Client: The target is a Knr4/Smi1-like domain-containing protein from Hypericibacter, possibly just one domain of it: MSLKDFETAMRLIEENEDQADFVGPRDAALVDKAEKALGIKFPPSYRQFLLRLGAGSFGALEIYGVIDDEWEGSSVPDAVWYTLSERDEYDLPKHLLVIAAAGDGPLYCLKLGQEKEPPVIFYSPGLEEEEQDSEIAAADFGAFLLEGVRDELDA

My starting design is this 92-residue minibinder: MPEYLEKLSEDRILIDREVLEFRDSDGDLVRLVVDLYNNGEALFEVTDPDGTYHVAWDGERFWSDKKPPPPYYRIFRLILRALRKLYGIRRV

This is the structural model for those sequences.
Amino acid sequence: MSLKDFETAMRLIEENEDQADFVGPRDAALVDKAEKALGIKFPPSYRQFLLRLGAGSFGALEIYGVIDDEWEGSSVPDAVWYTLSERDEYDLPKHLLVIAAAGDGPLYCLKLGQEKEPPVIFYSPGLEEEEQDSEIAAADFGAFLLEGVRDELDA
Amino acid sequence: MPEYLEKLSEDRILIDREVLEFRDSDGDLVRLVVDLYNNGEALFEVTDPDGTYHVAWDGERFWSDKKPPPPYYRIFRLILRALRKLYGIRRV
């Protein structure tokens, strides 16, 4: 499901290259380093995003990913730097991976767990756990990416 | 030398300067001066009611002396896309 949606999104991105601005494919070794730095396992669809696109934007949709291994002193759209910074500054739970920012302040996070393709949820930095929105933004990363790409194409 | 400027190529050449204004979700007027360079790098001068700060685009990342509100990155991306298309700048 997630990987199928990811491949559909990839075809749309490839068909609309004038809207694409990605850093490009990342080496598997670098992606493995990113997993170690975060202490997590990337879902397969997100890992494919990193291997094939890295990080960047389609239209106004910006997806955080992996750029290089200089995570101390990095910036947007570096997901590793962003996630580590949120853990340090706002006590972001270690099972959340920041992949994007919403237009009204919350973050989009993959909620890592036992599921092979976990959901994307909203997370508001600085709010207590009981104040967080319980809403799921997308069923998984592949759905998140495909919905985002389609929304940019309809704009 | 501000740290955000150190991220930009030393041999970059200014090819366009644009001045834009928008209102953010809080209703604040925000003024942007955008410098586009020949290599696709850019520098945004952001002025809001609290002051002026800078955001540098080095082709991969946004660097800044003050963290922009997250919704502003969407606007930066839209401007970069429009200017890249206008001047035929392509990522390799």

Where does it sit?

Consultant: All structures and binding outcomes here are computed rather than measured. The site is mostly loops, with several acidic residues. The binder's E60 to W63, a loop leading into strand 5, lie against target V23, I67, D68 and the stretch from G73 to D78. The binder's helix 2 runs across target Q19, D21, S57, A60, E62 and G103.

Client: What does L78Q/R91S do?

Consultant: It is expected to reduce affinity. In helix 2, Q78 rests on target A60 as leucine does, but brings a polar amide to a small nonpolar side chain. Near the C-terminus, R91 only grazes the target, whereas S91 hydrogen-bonds to the backbone of target A20 and touches D21. The glutamine may cost more than the serine adds, but the pair does not separate them.

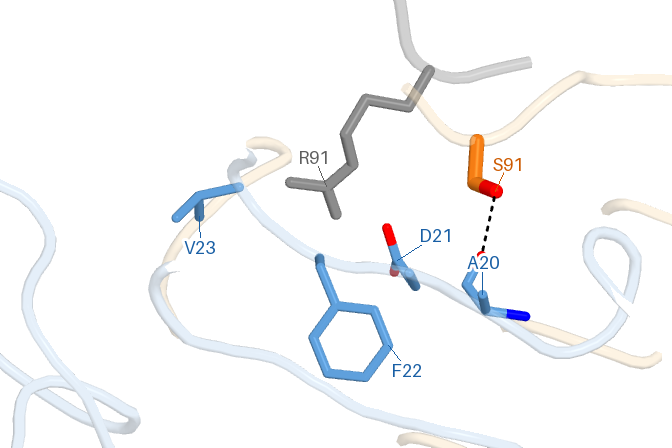
R91S near target A20, D21, F22 and V23, with the old side chain gray, the new one orange and target residues blue. Only one of the repeated predictions is pictured each time, with dashes for its possible hydrogen bonds; the description keeps to bonds found in a majority of the models.

Client: And F62L/R74A?

Consultant: That variant is expected to be a much weaker binder. L62 keeps strand 5's backbone hydrogen bonds to target S75 and V76, and adds packing against V76. In helix 2, A74 no longer reaches target A60, while binder E60 also slips off target V23. The shortened residue 74 is a plausible culprit, though not isolated here.

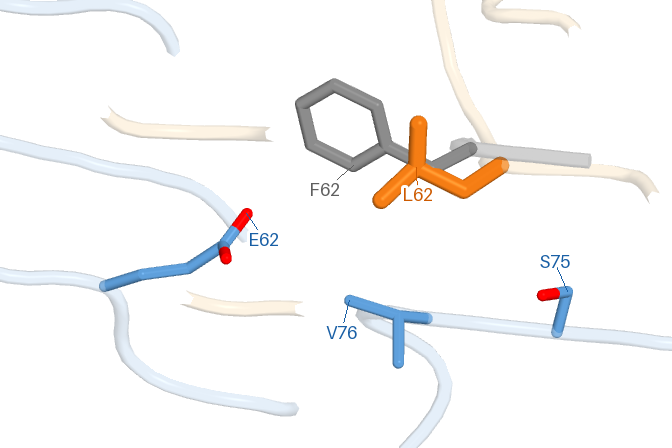
F62L beside target E62, S75 and V76.

Client: What about R81H, in helix 2?

Consultant: It is expected to enhance affinity. Arginine only leans on target Q19. Histidine keeps that contact, settles against G59, and hydrogen-bonds to S57 and the G59 backbone. A compact polar ring seems to suit this surface, where glycine leaves the backbone accessible. This becomes the best design so far.

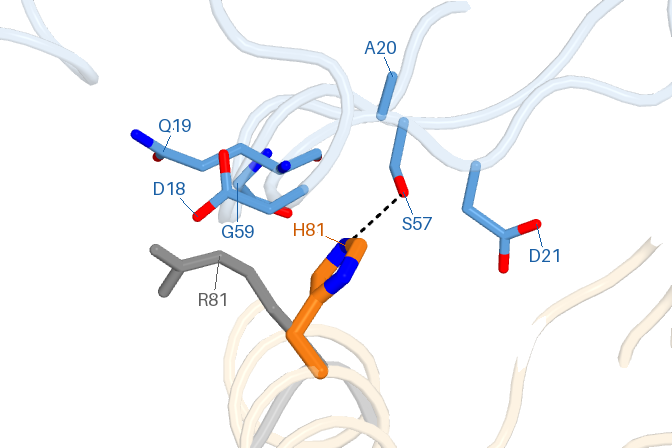
R81H with target Q19, D21, S57 and G59.

Client: Next, R90K in the tail?

Consultant: Predicted affinity is essentially unchanged. Neither side chain has a lasting contact with the target, and the charge is conserved. The mutation is not kept.

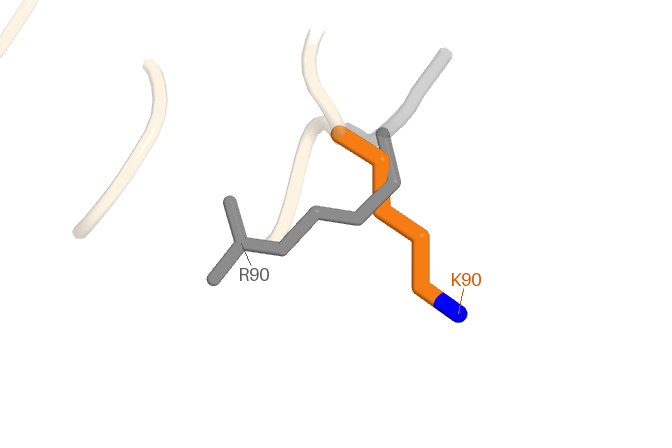
R90K, with no target residue close enough to draw.

Client: How does R74F fare?

Consultant: It is expected to be a weaker binder. The ring lies against target G103 instead of A60, and binder H81 loses its hydrogen bond to target S57. New contacts elsewhere do not make up for it. Arginine's flexible stem may fit better here, and its charge may suit an acidic target.

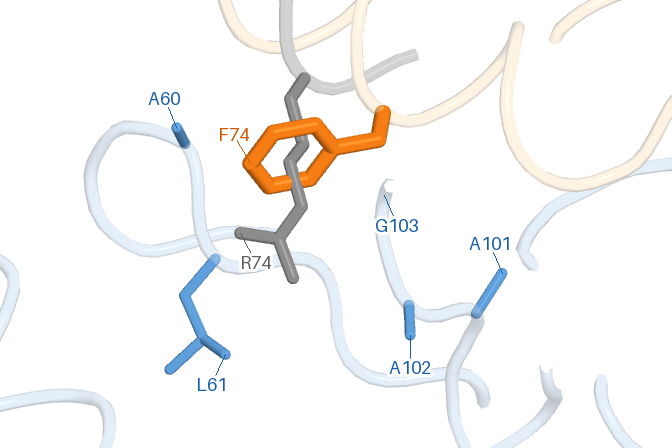
R74F among target A60, L61, A101, A102 and G103.

Client: And T52V/Y53W, in strand 4?

Consultant: Expect reduced affinity. Neither position holds a steady target contact, before or after. Binder K67 gains polar contacts with target S85 and E89, but R77 loses its salt bridge to target D21, and H81 its bond to S57. The effect is presumably indirect, perhaps through how the sheet supports helix 2.

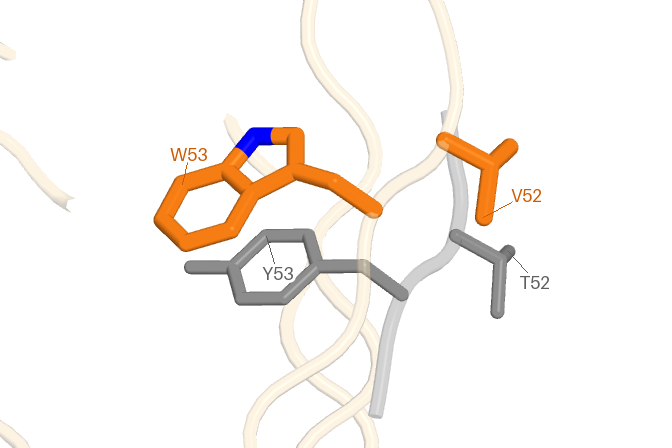
T52V/Y53W, with no target residue within drawing range.

Client: What happens with R77F/R91E?

Consultant: Affinity is expected to stay about level. In helix 2, R77 forms salt bridges with target D21 and E62 and a hydrogen bond with S57; phenylalanine trades these for packing on S57, A60 and E62. E91 replaces a salt bridge to target D21 with like charges side by side. The pose shifts, loosening binder W63 but bringing K67 to target W81 and E89, so gains may offset losses. The R81H design remains the best so far.

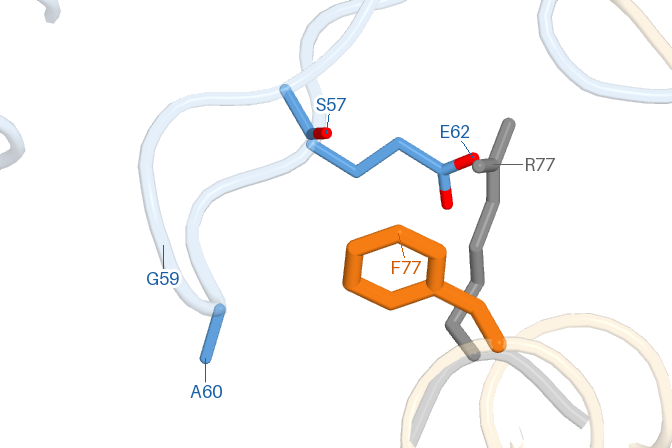
R77F near target S57, G59, A60 and E62, with the old binder laid onto the new pose.

Client: And L36F/R90K?

Consultant: This pair is expected to enhance affinity, and both mutations carry forward. Neither residue touches the target steadily, so contacts do not explain it. Because R90K alone makes no clear difference, L36F in strand 2 is the likelier cause, perhaps by firming up the binder's own fold.

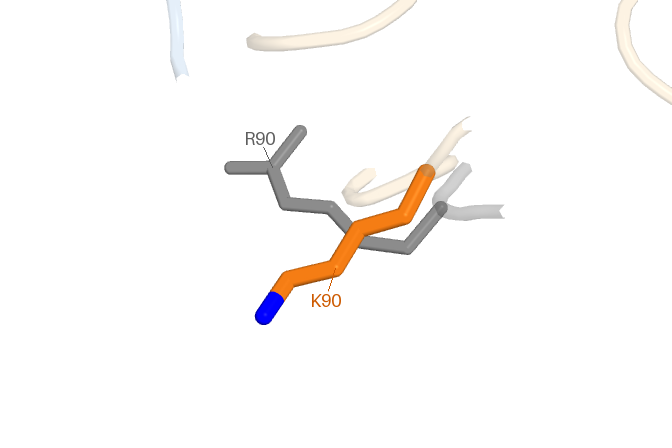
R90K, with no target residue near enough to show.

Client: What of F62S/R84H?

Consultant: No real change in affinity is predicted, and it is set aside. S62 preserves the hydrogen bonds to target S75 and V76, which use the backbone and need no ring. In helix 2, H84 gives up arginine's salt bridge and only brushes target D21. Binder Y73 meanwhile leaves target V76 and hydrogen-bonds to E62, which may compensate.

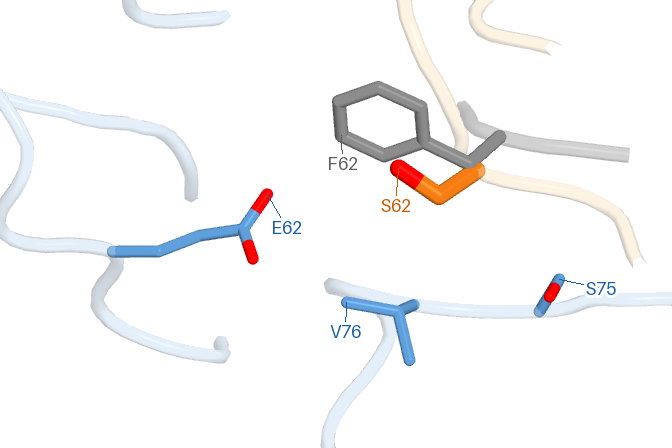
F62S next to target E62, S75 and V76.

Client: Then R91L?

Consultant: It is expected to bind about as well, and is not adopted. In the best design so far, R91 pairs with target D21 and hydrogen-bonds to the F22 backbone; leucine merely touches D21. Those bonds apparently count for little, perhaps because the tail is mobile and exposed.

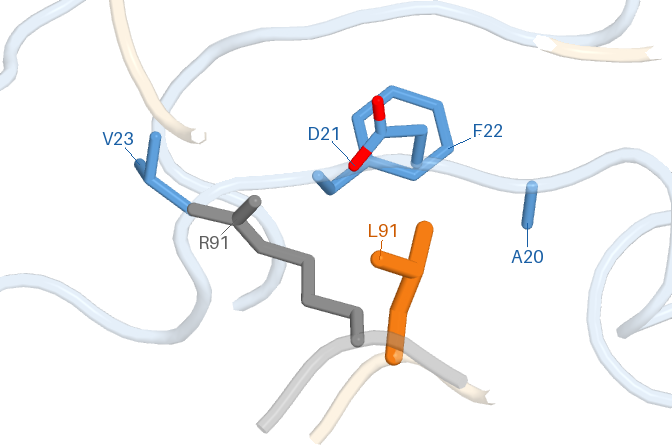
R91L by target A20, D21, F22 and V23.

Client: And R61L, in the loop before strand 5?

Consultant: A weaker binder is expected. R61 lies along target I67 and V76, forms salt bridges with D68 and D78, and hydrogen-bonds to S74. Leucine offers only packing, against I67 and S75. This pocket appears to want a positive tip as well as a nonpolar stem.

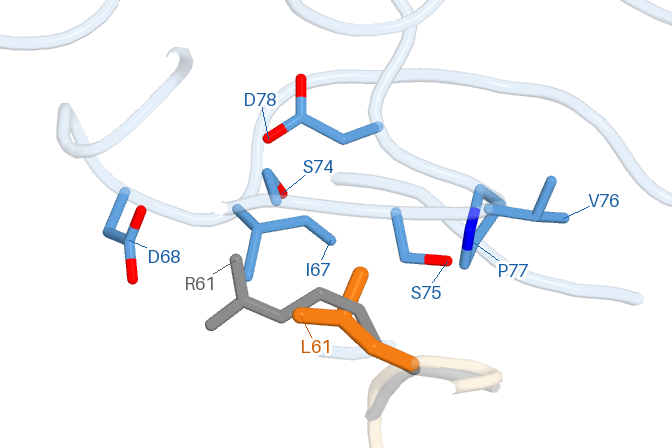
R61L with target I67, D68, S74, S75, V76 and D78.

Client: How about E60M/R74Y?

Consultant: It is expected to reduce affinity sharply. Yet M60 still meets target V23 and Y74 still meets A60, so the contacts do not account for the drop. Both mutations remove a charge, and the result agrees with R74F, but the blame cannot be divided.

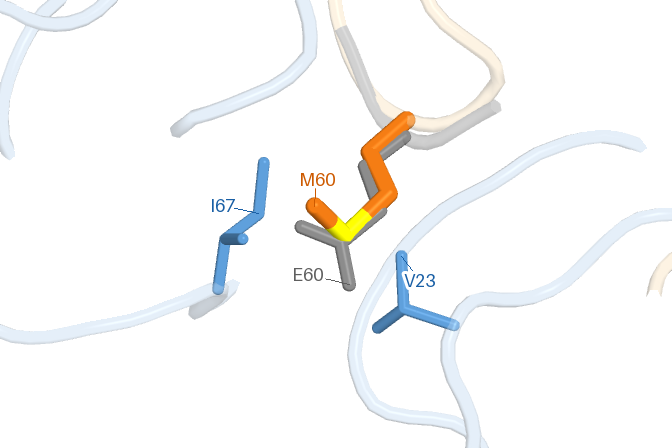
E60M beside target V23 and I67.

Client: And P70K/R74E?

Consultant: That should be a far weaker binder, by the predictions. P70, at the start of helix 2, only skims target Y82 and A101. Lysine reaches target W81, Y82 and S85 and pairs with E86 and E89, while E74 sits on A101 instead of A60. However, the pose moves: binder F62 loses its backbone bond to target V76, and W63 leaves G73 and S74. The new salt bridges may come at the expense of that strand pairing, and an acid at 74 may be unwelcome.

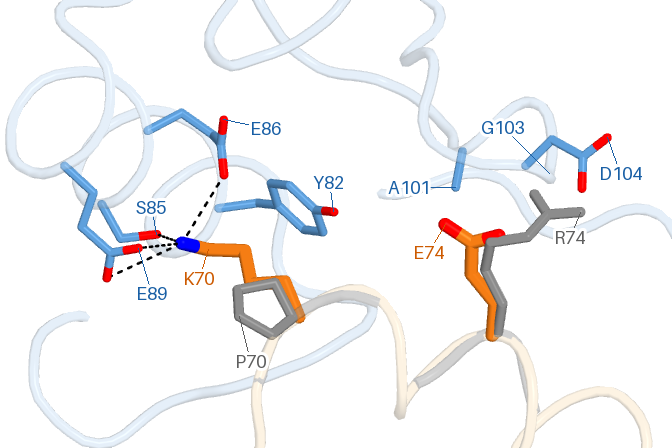
P70K/R74E near target Y82, S85, E86, E89 and A101, with the old binder laid onto the new pose.

Client: What does R61P/R74L give?

Consultant: A large loss of affinity is expected. No reliable pose emerges, so I cannot describe new contacts. Proline cannot supply R61's salt bridges to target D68 and D78 and constrains the loop, while leucine removes the charge beside target A60. Either could contribute.

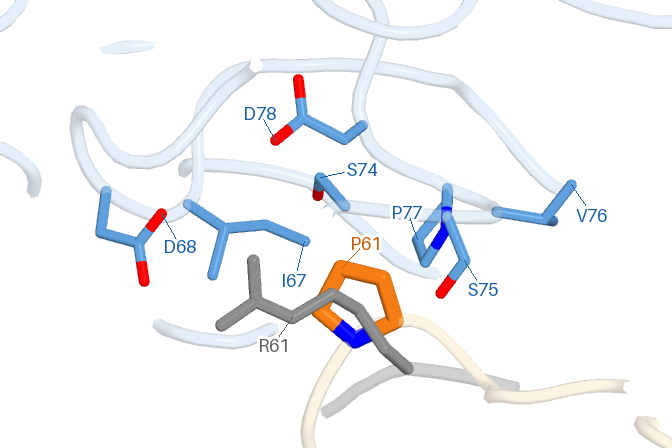
R61P by target I67, D68, S74 and D78, with the variant laid onto the earlier design's pose.

Client: And E60R alone?

Consultant: It is expected to be a much weaker binder. Arginine keeps glutamate's contact with target V23, and adds packing on I67 and a salt bridge to D68. But it also approaches target R26, another positive charge, and binder H81 and R91 lose hydrogen bonds to the target backbone. Repulsion is a likely factor, so an acidic target need not welcome arginine everywhere.

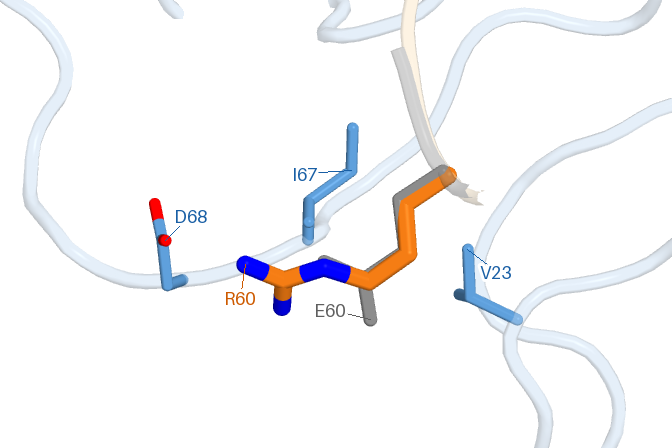
E60R with target V23, I67 and D68.

Client: What about E60D/R77E?

Consultant: It is expected to reduce affinity greatly, and the pose is too uncertain to read. D60 shortens the side chain that touches target V23. E77 puts an acid where arginine pairs with target D21 and E62. Repulsion there would explain why this fares worse than the variant with neutral F77, though D60 may share the blame.

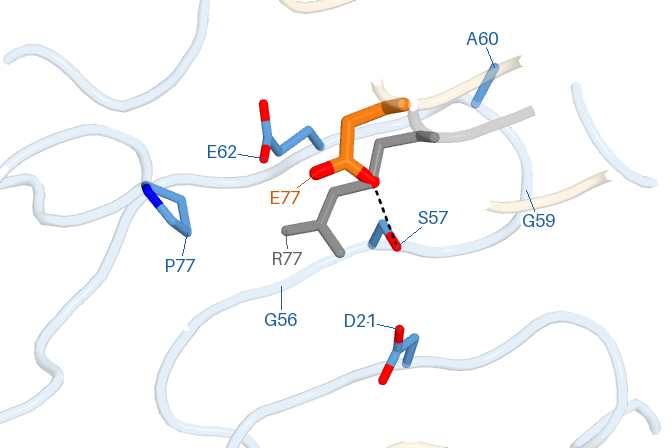
R77E among target D21, S57, G59, A60 and E62.

Client: And Y73R/H81N, both in helix 2?

Consultant: This variant is expected to be a stronger binder, and both mutations are kept. R73 retains tyrosine's packing on target V76, and adds a salt bridge to E62 and a hydrogen bond to Y64. N81 lets go of target A20, S57 and G59 but holds on to Q19 and its backbone. Binder P70 also settles onto target A101 and G103. The new charge pair is an appealing explanation, but neither mutation is tested alone.

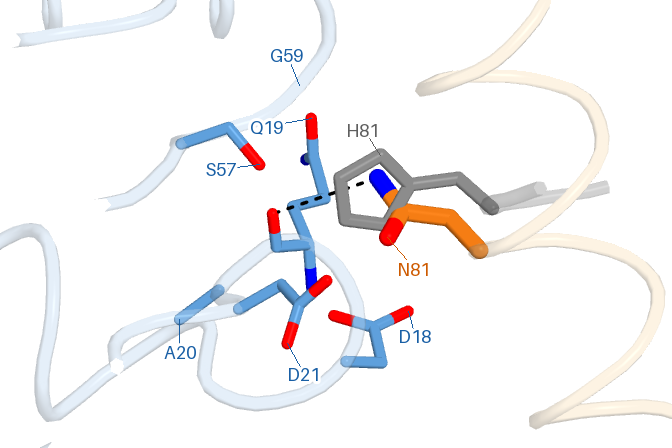
H81N with target Q19, A20, S57 and G59.

Client: Which design comes out best overall?

Consultant: That last one, carrying L36F/Y73R/R81N/R90K relative to the start. It is expected to be a far stronger binder than the starting design, and its interface is predicted with confidence. Its sequence is: MPEYLEKLSEDRILIDREVLEFRDSDGDLVRLVVDFYNNGEALFEVTDPDGTYHVAWDGERFWSDKKPPPPYRRIFRLILNALRKLYGIKRV

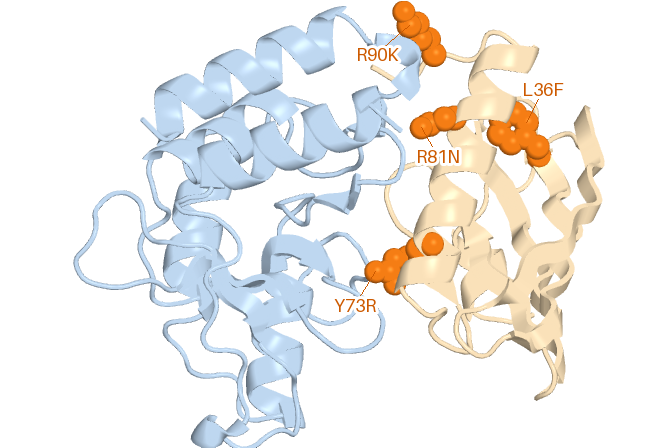
The whole final complex, with the target pale blue, the binder pale orange and side chains that differ from the start as orange spheres.

Client: So what does this target want from a binder?

Consultant: The predictions favor arginine at binder 61, pairing with target D68 and D78, followed by a strand whose backbone at 62 bonds to target S75 and V76, with W63 packed alongside. The side chain at 62 seems to matter less.

Along helix 2, they favor a positive face: R73 and R77 around target E62, and R77 and R84 at D21, although variants with F77 or H84 hold level. Position 74 does best as arginine, since every variant replacing it is predicted weaker. At 81, a compact hydrogen-bonding residue suits target Q19, and leucine remains the safer choice at 78. Away from the interface, phenylalanine at 36 appears helpful, while the tail at 90 and 91 looks tolerant.

They argue against stripping the charge from 61, placing acids at 74 or 77, and replacing E60, especially with a positive residue near target R26. Extra contacts that displace the strand pairing also look like a poor trade.